Substitutions in a nanobody against a Cytophagales putative redox protein

The target was a putative redox protein, a regulator of disulfide bond formation, from Cytophagales.

Target sequence: MIKVIYQGNLRTQATHINSQNQIITDAPKDNHGKGEAFSPTDLVCSSLASCQMTMMGILAQREGINLEGLEAYVEKIMIDNPRRIGRIKITYTCPETLLLSVKEHEKLHRAAMTCPVALSLHSDIIQEVEWETLHLKA

Starting nanobody, numbered sequentially along the chain: QVQLQESGGGLVQAGGSLRLSCAASGSDVRGGVMGWYRQAPGKQREFVAISLNNVIARAGSVKGRFTISRDNAKNTVYLQMNSLEPEDTAVYYCNVYLGGVDYWGQGTQVTVSA

Modelled complex:
Amino acid sequence: MIKVIYQGNLRTQATHINSQNQIITDAPKDNHGKGEAFSPTDLVCSSLASCQMTMMGILAQREGINLEGLEAYVEKIMIDNPRRIGRIKITYTCPETLLLSVKEHEKLHRAAMTCPVALSLHSDIIQEVEWETLHLKA
Amino acid sequence: QVQLQESGGGLVQAGGSLRLSCAASGSDVRGGVMGWYRQAPGKQREFVAISLNNVIARAGSVKGRFTISRDNAKNTVYLQMNSLEPEDTAVYYCNVYLGGVDYWGQGTQVTVSA
Repeated sequence: MIKVIYQGNLRTQATHINSQNQIITDAPKDNHGKGEAFSPTDLVCSSLASCQMTMMGILAQREGINLEGLEAYVEKIMIDNPRRIGRIKITYTCPETLLLSVKEHEKLHRAAMTCPVALSLHSDIIQEVEWETLHLKA
Repeated sequence: QVQLQESGGGLVQAGGSLRLSCAASGSDVRGGVMGWYRQAPGKQREFVAISLNNVIARAGSVKGRFTISRDNAKNTVYLQMNSLEPEDTAVYYCNVYLGGVDYWGQGTQVTVSA
């Protein structure tokens, strides 16, 4: 269960009831908000990356792969008529200590592509993933 | 069950373009992950691009130059390769991952001359 409270000034607070963890959202400055926290659409984009990493993490635990230090850079691209997310670009960068076989990488990126958030987003949203750095085992 | 036929390879000068096609037959592949891998002489096979519906993934080495697209009505996946470089020279393989099984084409040669 998640409780969301409008706090005024286009700011909200979401509380995860079971853990009491909280998330703050602001409307972005270009939409008359404070812009001091994630916007709601930023959360959609970051949740896609987190979902992909979680699915890869589950596979990695099973396969004995250590994914610590994997980074994702996420770009939200908005479109108009109506205002909405048009594209989410995720760029993965692997630390030099993370070596993957070709097969291990194939399994990981397939898990990421089929994560629950990826499958739930509107089909008009382009989900674009790039692997900027990838260090292969010999 | 699934048979893959690549086409569109060939010799091209640096800066040029090619479009690879991969037609699938034998079974319905619409639920599969489809895409392209490549292998240059003396190198390991590397990931190029894959797609599943509106989700695409590309290797950083082809960012901005290669575009994957898919025509489900024709059971075909395409790789549009622009601004080709000699380093893109390789055998390009079509892949479909469906029902836990990998299917591979025979490959098509792409050669980029300086």

All structures and binding effects described here were computed, and none was measured.

The first mutant carried I50V, N54L and R58K in the nanobody's CDR2. I50 had rested against target H109 and M113. N54 had hydrogen-bonded to the target backbone at S123, I125 and Q127, and R58 had formed salt bridges with target E128 and E130. Predicted affinity decreased, and the starting design remained the parent. No reliable complex emerged, although leucine's inability to make side-chain hydrogen bonds was one plausible cost.

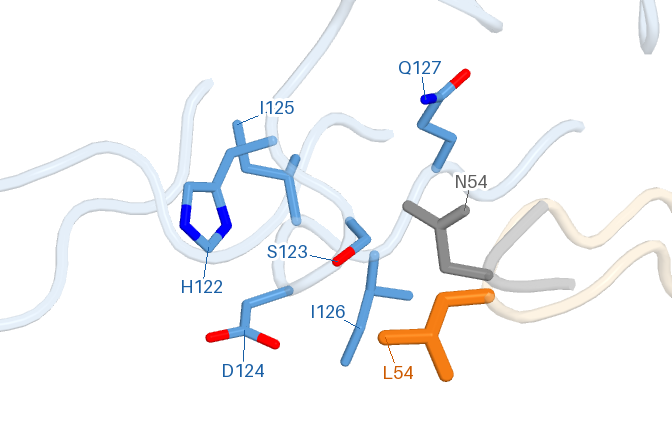
N54L beside target H122 to Q127, with the old side chain gray, the new one orange and target residues blue. Dashes in these pictures mark polar contacts in a single prediction; the description keeps to bonds found in a majority of the models.

Next came V33I in CDR1 and V55I in CDR2. V33 had only grazed target M113, while V55 had lain against M113 and Q127. Predicted binding was stronger, and this mutant became the parent. I33 reached target R110, I55 added target A118, and nanobody F47 gained contact with target W131. The slightly longer side chains probably filled spare room while keeping valine's branched shape.

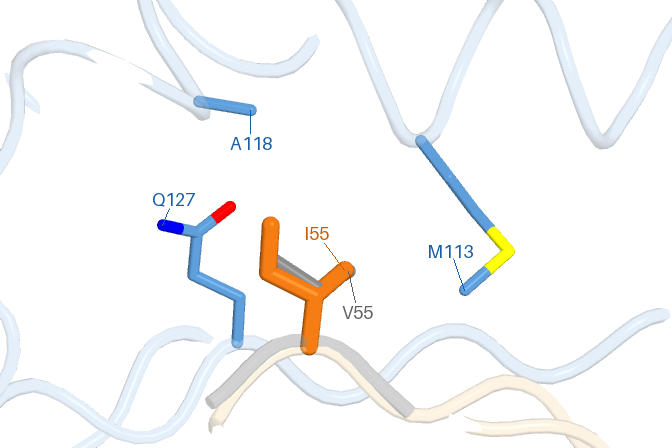
V55I with target M113, A118 and Q127.

I33L was then paired with L52Y. I33 had leaned on target R110, and L52 had brushed target M113 and T114. Predicted affinity fell, so neither substitution was kept. L33 still met R110 and Y52 lay against target T114 and L119. Nanobody A57 gained target M113, but F47 lost target W131, a loss that may have outweighed the new packing.

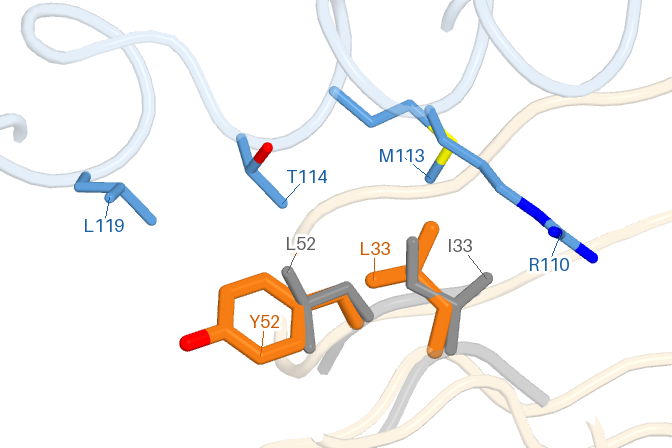
I33L and L52Y with target R110, M113, T114 and L119.

N54F, I55L and I56W changed a continuous stretch of CDR2. N54 had bonded to the target backbone, I55 had touched target M113, A118 and Q127, and I56 had paired its backbone with target Q127 and V129. Predicted binding was far weaker, and the parent stayed. The mutant could not be placed with confidence. Bulky rings may have disturbed the pairing with the target's strand.

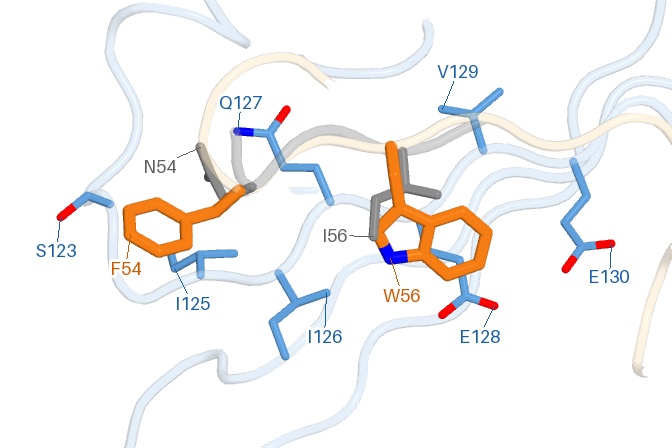
I56W and N54F with target S123 and I125 to E130.

The next mutant combined I56L, R58Y and Y97L. I56 and R58 had made backbone hydrogen bonds along the target's strand, R58 had also bridged to target E128 and E130, and Y97 in CDR3 had rested on target R110. Predicted affinity decreased sharply, and the mutant was dropped. With no dependable structure, the loss could not be traced to a contact.

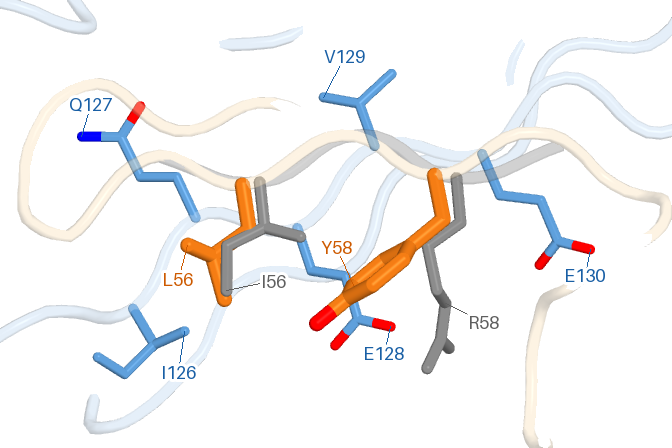
R58Y and I56L along target I126 to E130.

I55T was tested with D102G. I55 had sat among target M113, A118 and Q127, and D102 had formed a salt bridge with target R110. The parent was retained, as predicted binding was much weaker. The binding mode was uncertain, but a polar group in a largely nonpolar patch and the removal of a charge were both plausible penalties.

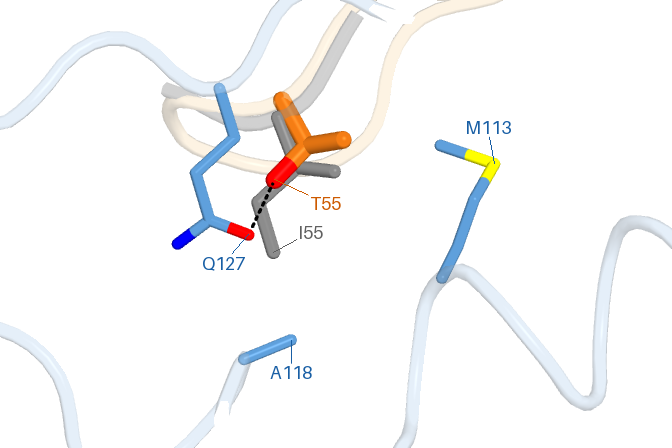
I55T with target M113, A118 and Q127.

I50T, N54F and D102E followed. The old residues had engaged target H109 and M113, the target backbone around S123, and target R110, respectively. A large decrease in predicted affinity ruled this mutant out, and no convincing complex was found. Keeping a negative charge at nanobody position 102 was not enough in this combination.

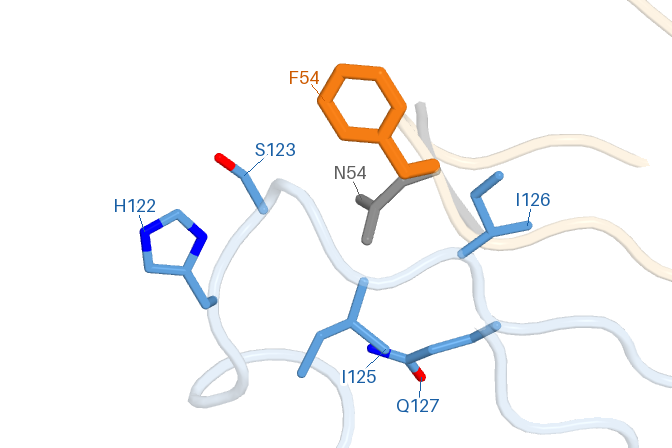
N54F with target H122, S123 and I125 to Q127.

Another mutant carried R58L, Y97I and D102F. R58 had paired with target E128 and E130, while Y97 and D102 had both held target R110. Predicted binding was far weaker, and the parent was unchanged. The mutant's placement was unreliable. Losing both the aromatic ring and the acid beside R110 may have contributed.

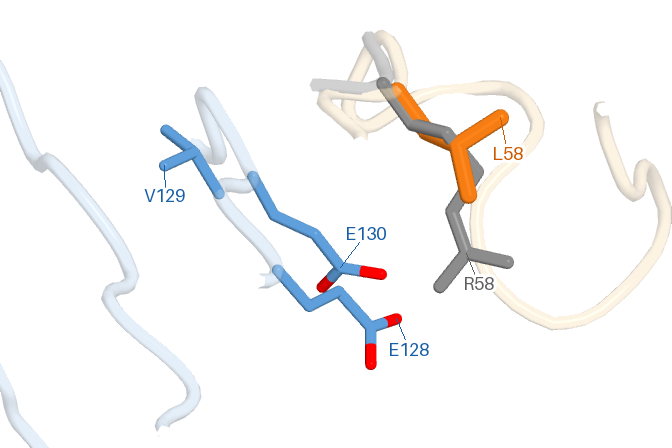
R58L laid onto the parent's pose, with target E128, V129 and E130.

N53R, A57S and G99D came next. A57 had touched target V129, whereas N53 and G99 had no steady partner. Predicted affinity increased, and all three passed into the new parent. S57 kept V129 and both touched and hydrogen-bonded to target H109. R53 only skimmed target L119, D99 made no steady contact, and nanobody L52 settled against target M113. The serine hydroxyl was the likeliest source of the gain, though it was not tested alone.

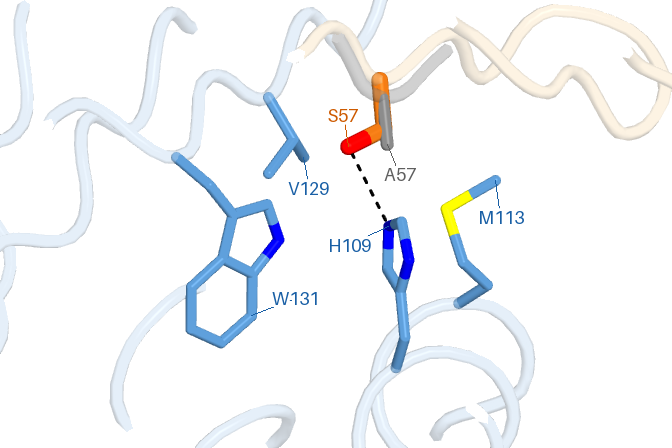
A57S with target H109, M113, V129 and W131.

I33R, L52I and N54G replaced residues that had met target R110, target M113 and the target backbone around S123, respectively. Predicted binding weakened greatly, and the substitutions were discarded. The complex was poorly defined. R33 may have been repelled by R110, and glycine could not supply asparagine's side-chain bonds.

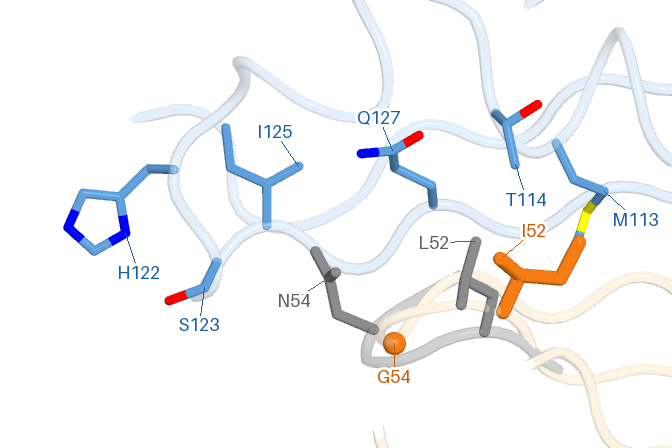
N54G and L52I laid onto the parent's pose, with target M113, T114, H122, S123, I125 and Q127.

I56L and R58Y were tried again, now with V101I. Both I56 and R58 had paired with the target's strand and contacted target E128, R58 through a salt bridge. V101 had no steady contact. Predicted binding was stronger, making this the parent. L56 and Y58 kept the backbone bonds to target Q127, V129 and W131 but lost the E128 contacts. I101 still lacked a partner, and nanobody K63 came near the like-charged target K89. These contacts did not explain the gain. They did suggest that the salt bridge was dispensable, and that the pair's earlier loss involved Y97L or the different parent.

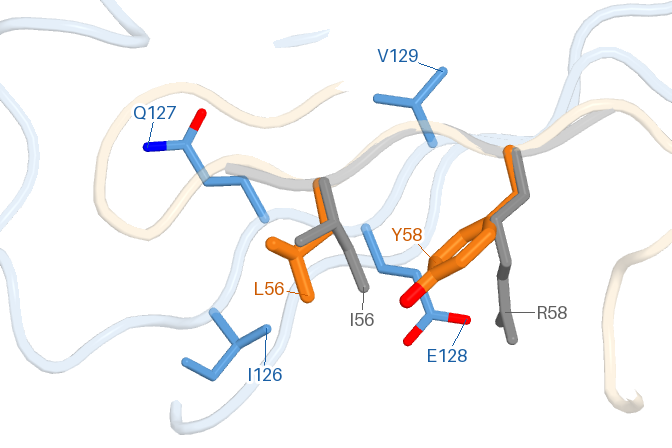
R58Y and I56L along target I126 to V129.

S51D, L56D and Y58H were then combined. S51 had lightly touched target M113, and L56 and Y58 had bonded to the target's strand through their backbones. Predicted affinity dropped steeply, so the parent stood. No trustworthy pose was obtained. The new acids may have been poorly suited to the surroundings of the target's nonpolar M113 and I126.

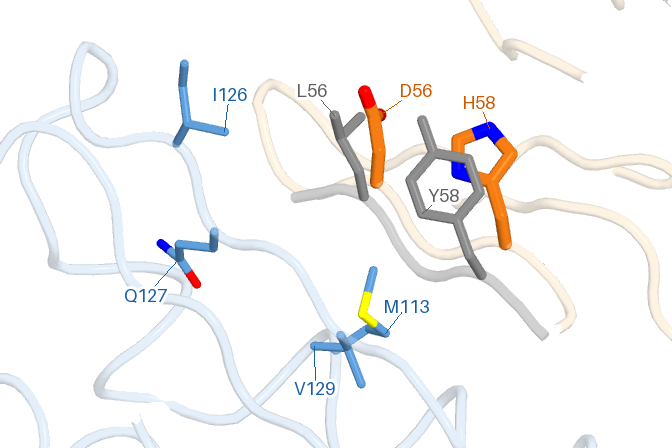
L56D and Y58H with target M113, I126, Q127 and V129.

The following mutant had R53W, S57L and A59I. In this parent R53 had no steady contact, S57 had hydrogen-bonded to target H109, and A59 had grazed target W131. Predicted binding was much weaker, and the mutant was set aside. L57 pressed against target H109, M113 and V129 without the hydrogen bond, while W53 and I59 made only glancing contacts. Target M113 gained nanobody I33 but lost L52. Extra bulk apparently did not compensate for the hydroxyl.

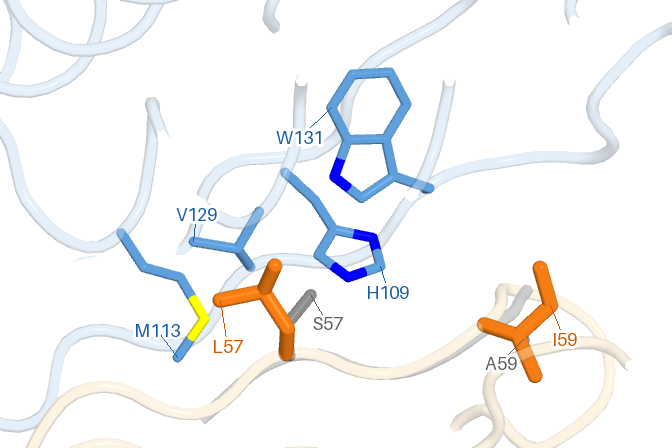
S57L and A59I with target H109, M113, V129 and W131.

G32A, S57A and Y97L were made together. G32 had no steady partner, S57 had engaged target H109 and V129, and Y97 had lain on target R110. Predicted affinity decreased greatly, and none was kept. A57 retained only V129, L97 still touched R110, and A32 gained no contact. This again pointed to the H109 bond, although leucine may also have been a poorer partner for arginine than an aromatic ring.

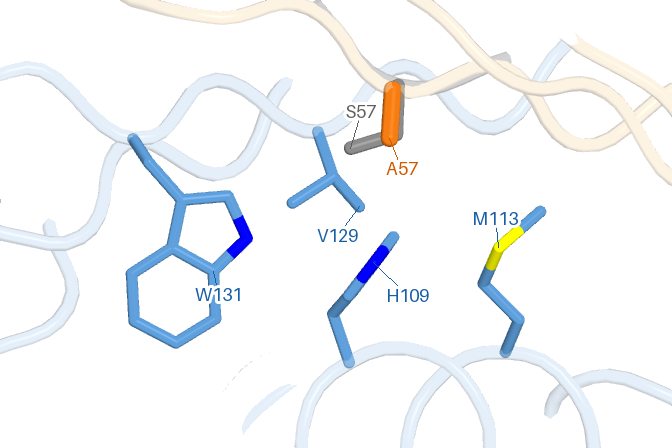
S57A with target H109, M113, V129 and W131.

S51W, L56M and D102Y altered residues that had, in turn, brushed target M113, paired with the target's strand and bridged to target R110. Predicted binding was far weaker than for the parent, which was kept. W51 still hardly met M113, and M56 added target I126. Y102 made a hydrogen bond to R110 in place of the salt bridge, and nanobody N95 lost its own bond to R110. A looser hold on this arginine was the probable cause.

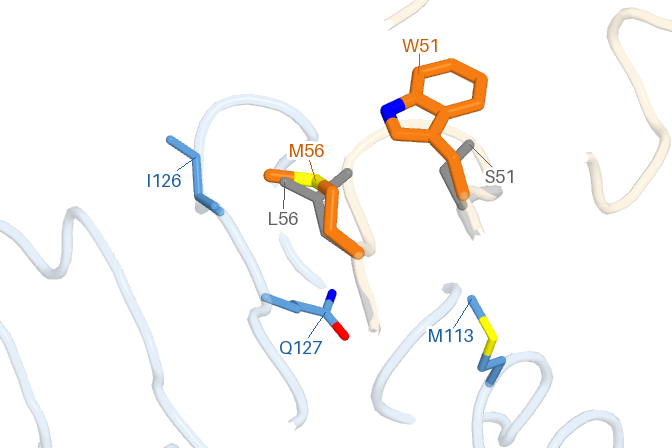
L56M and S51W with target M113, I126 and Q127.

L52I, L56V and N95F formed another mutant. L52 had rested on target M113, L56 had paired with target Q127 and V129, and N95 had hydrogen-bonded to target R110. Predicted affinity fell a long way, leaving the parent in place. The contacts could not be read reliably, but phenylalanine had no polar group to offer R110.

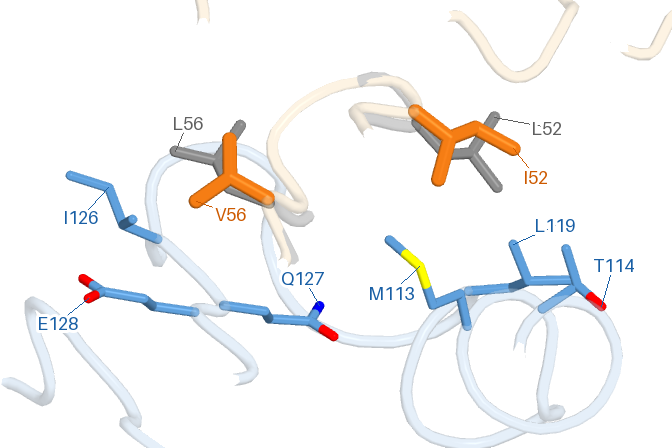
L56V and L52I with target M113, T114, L119 and I126 to E128.

L52M was combined with N54Y. L52 had touched target M113, and the N54 side chain had bonded to the backbone of target S123 and I125. Predicted binding was much weaker, and the mutant was not carried forward. M52 shifted to target T114. Y54 still touched S123 and kept its backbone bond to target Q127, but the side-chain bonds were gone. Their loss offered an explanation that fitted every replacement of N54.

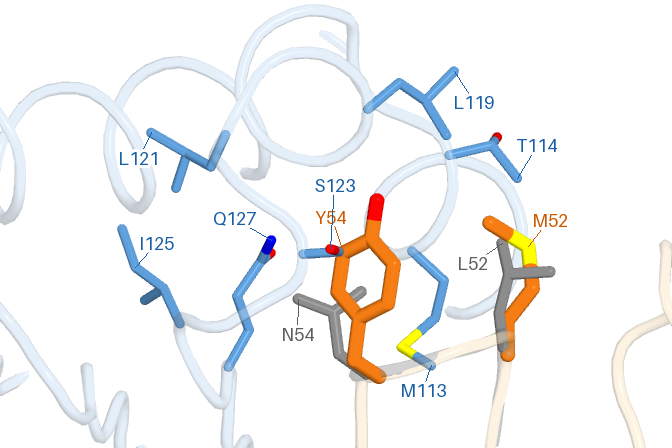
N54Y and L52M with target M113, T114, L119, L121, S123, I125 and Q127.

The best design overall carried V33I, N53R, V55I, I56L, A57S, R58Y, G99D and V101I. Its predicted binding was far stronger than that of the start, and its interface was modelled with moderate confidence.

Final sequence: QVQLQESGGGLVQAGGSLRLSCAASGSDVRGGIMGWYRQAPGKQREFVAISLRNILSYAGSVKGRFTISRDNAKNTVYLQMNSLEPEDTAVYYCNVYLDGIDYWGQGTQVTVSA

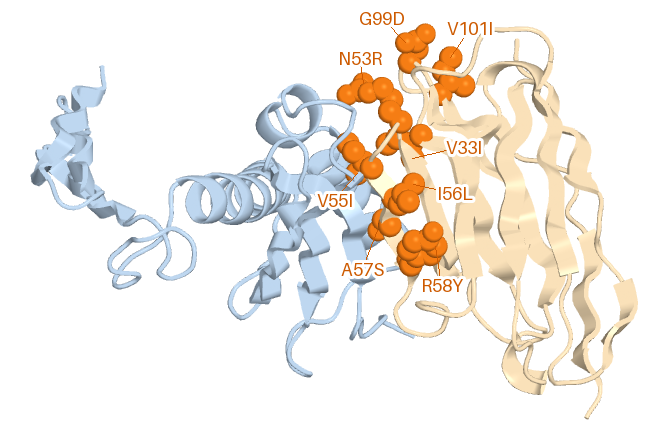
The final complex, with the target pale blue, the nanobody pale orange and side chains that differ from the start as orange spheres.

Because substitutions always came in groups, preferences at single positions remained inferences. The predictions favored a nanobody whose backbone at positions 54, 56, 58 and 60 paired with the target strand at Q127, V129 and W131. Leucine at 56 and tyrosine at 58 were compatible with that pairing, with no need for a salt bridge from 58. Small polar side chains were preferred at two nearby sites: asparagine at 54 for the target backbone at S123 and I125, and serine at 57 for target H109.

Along the target's helical face, the predictions favored nonpolar packing from nanobody F47, I50, L52 and I55 around target H109, M113 and A118. Target R110 was best served by nanobody I33, a hydrogen-bonding N95, an aromatic Y97 and an acidic D102. The changes to avoid, judging by predicted affinity, were replacing N54 or L52, removing the hydroxyl at 57, putting polar side chains at 50, 55 or 56, and stripping target R110 of its partners.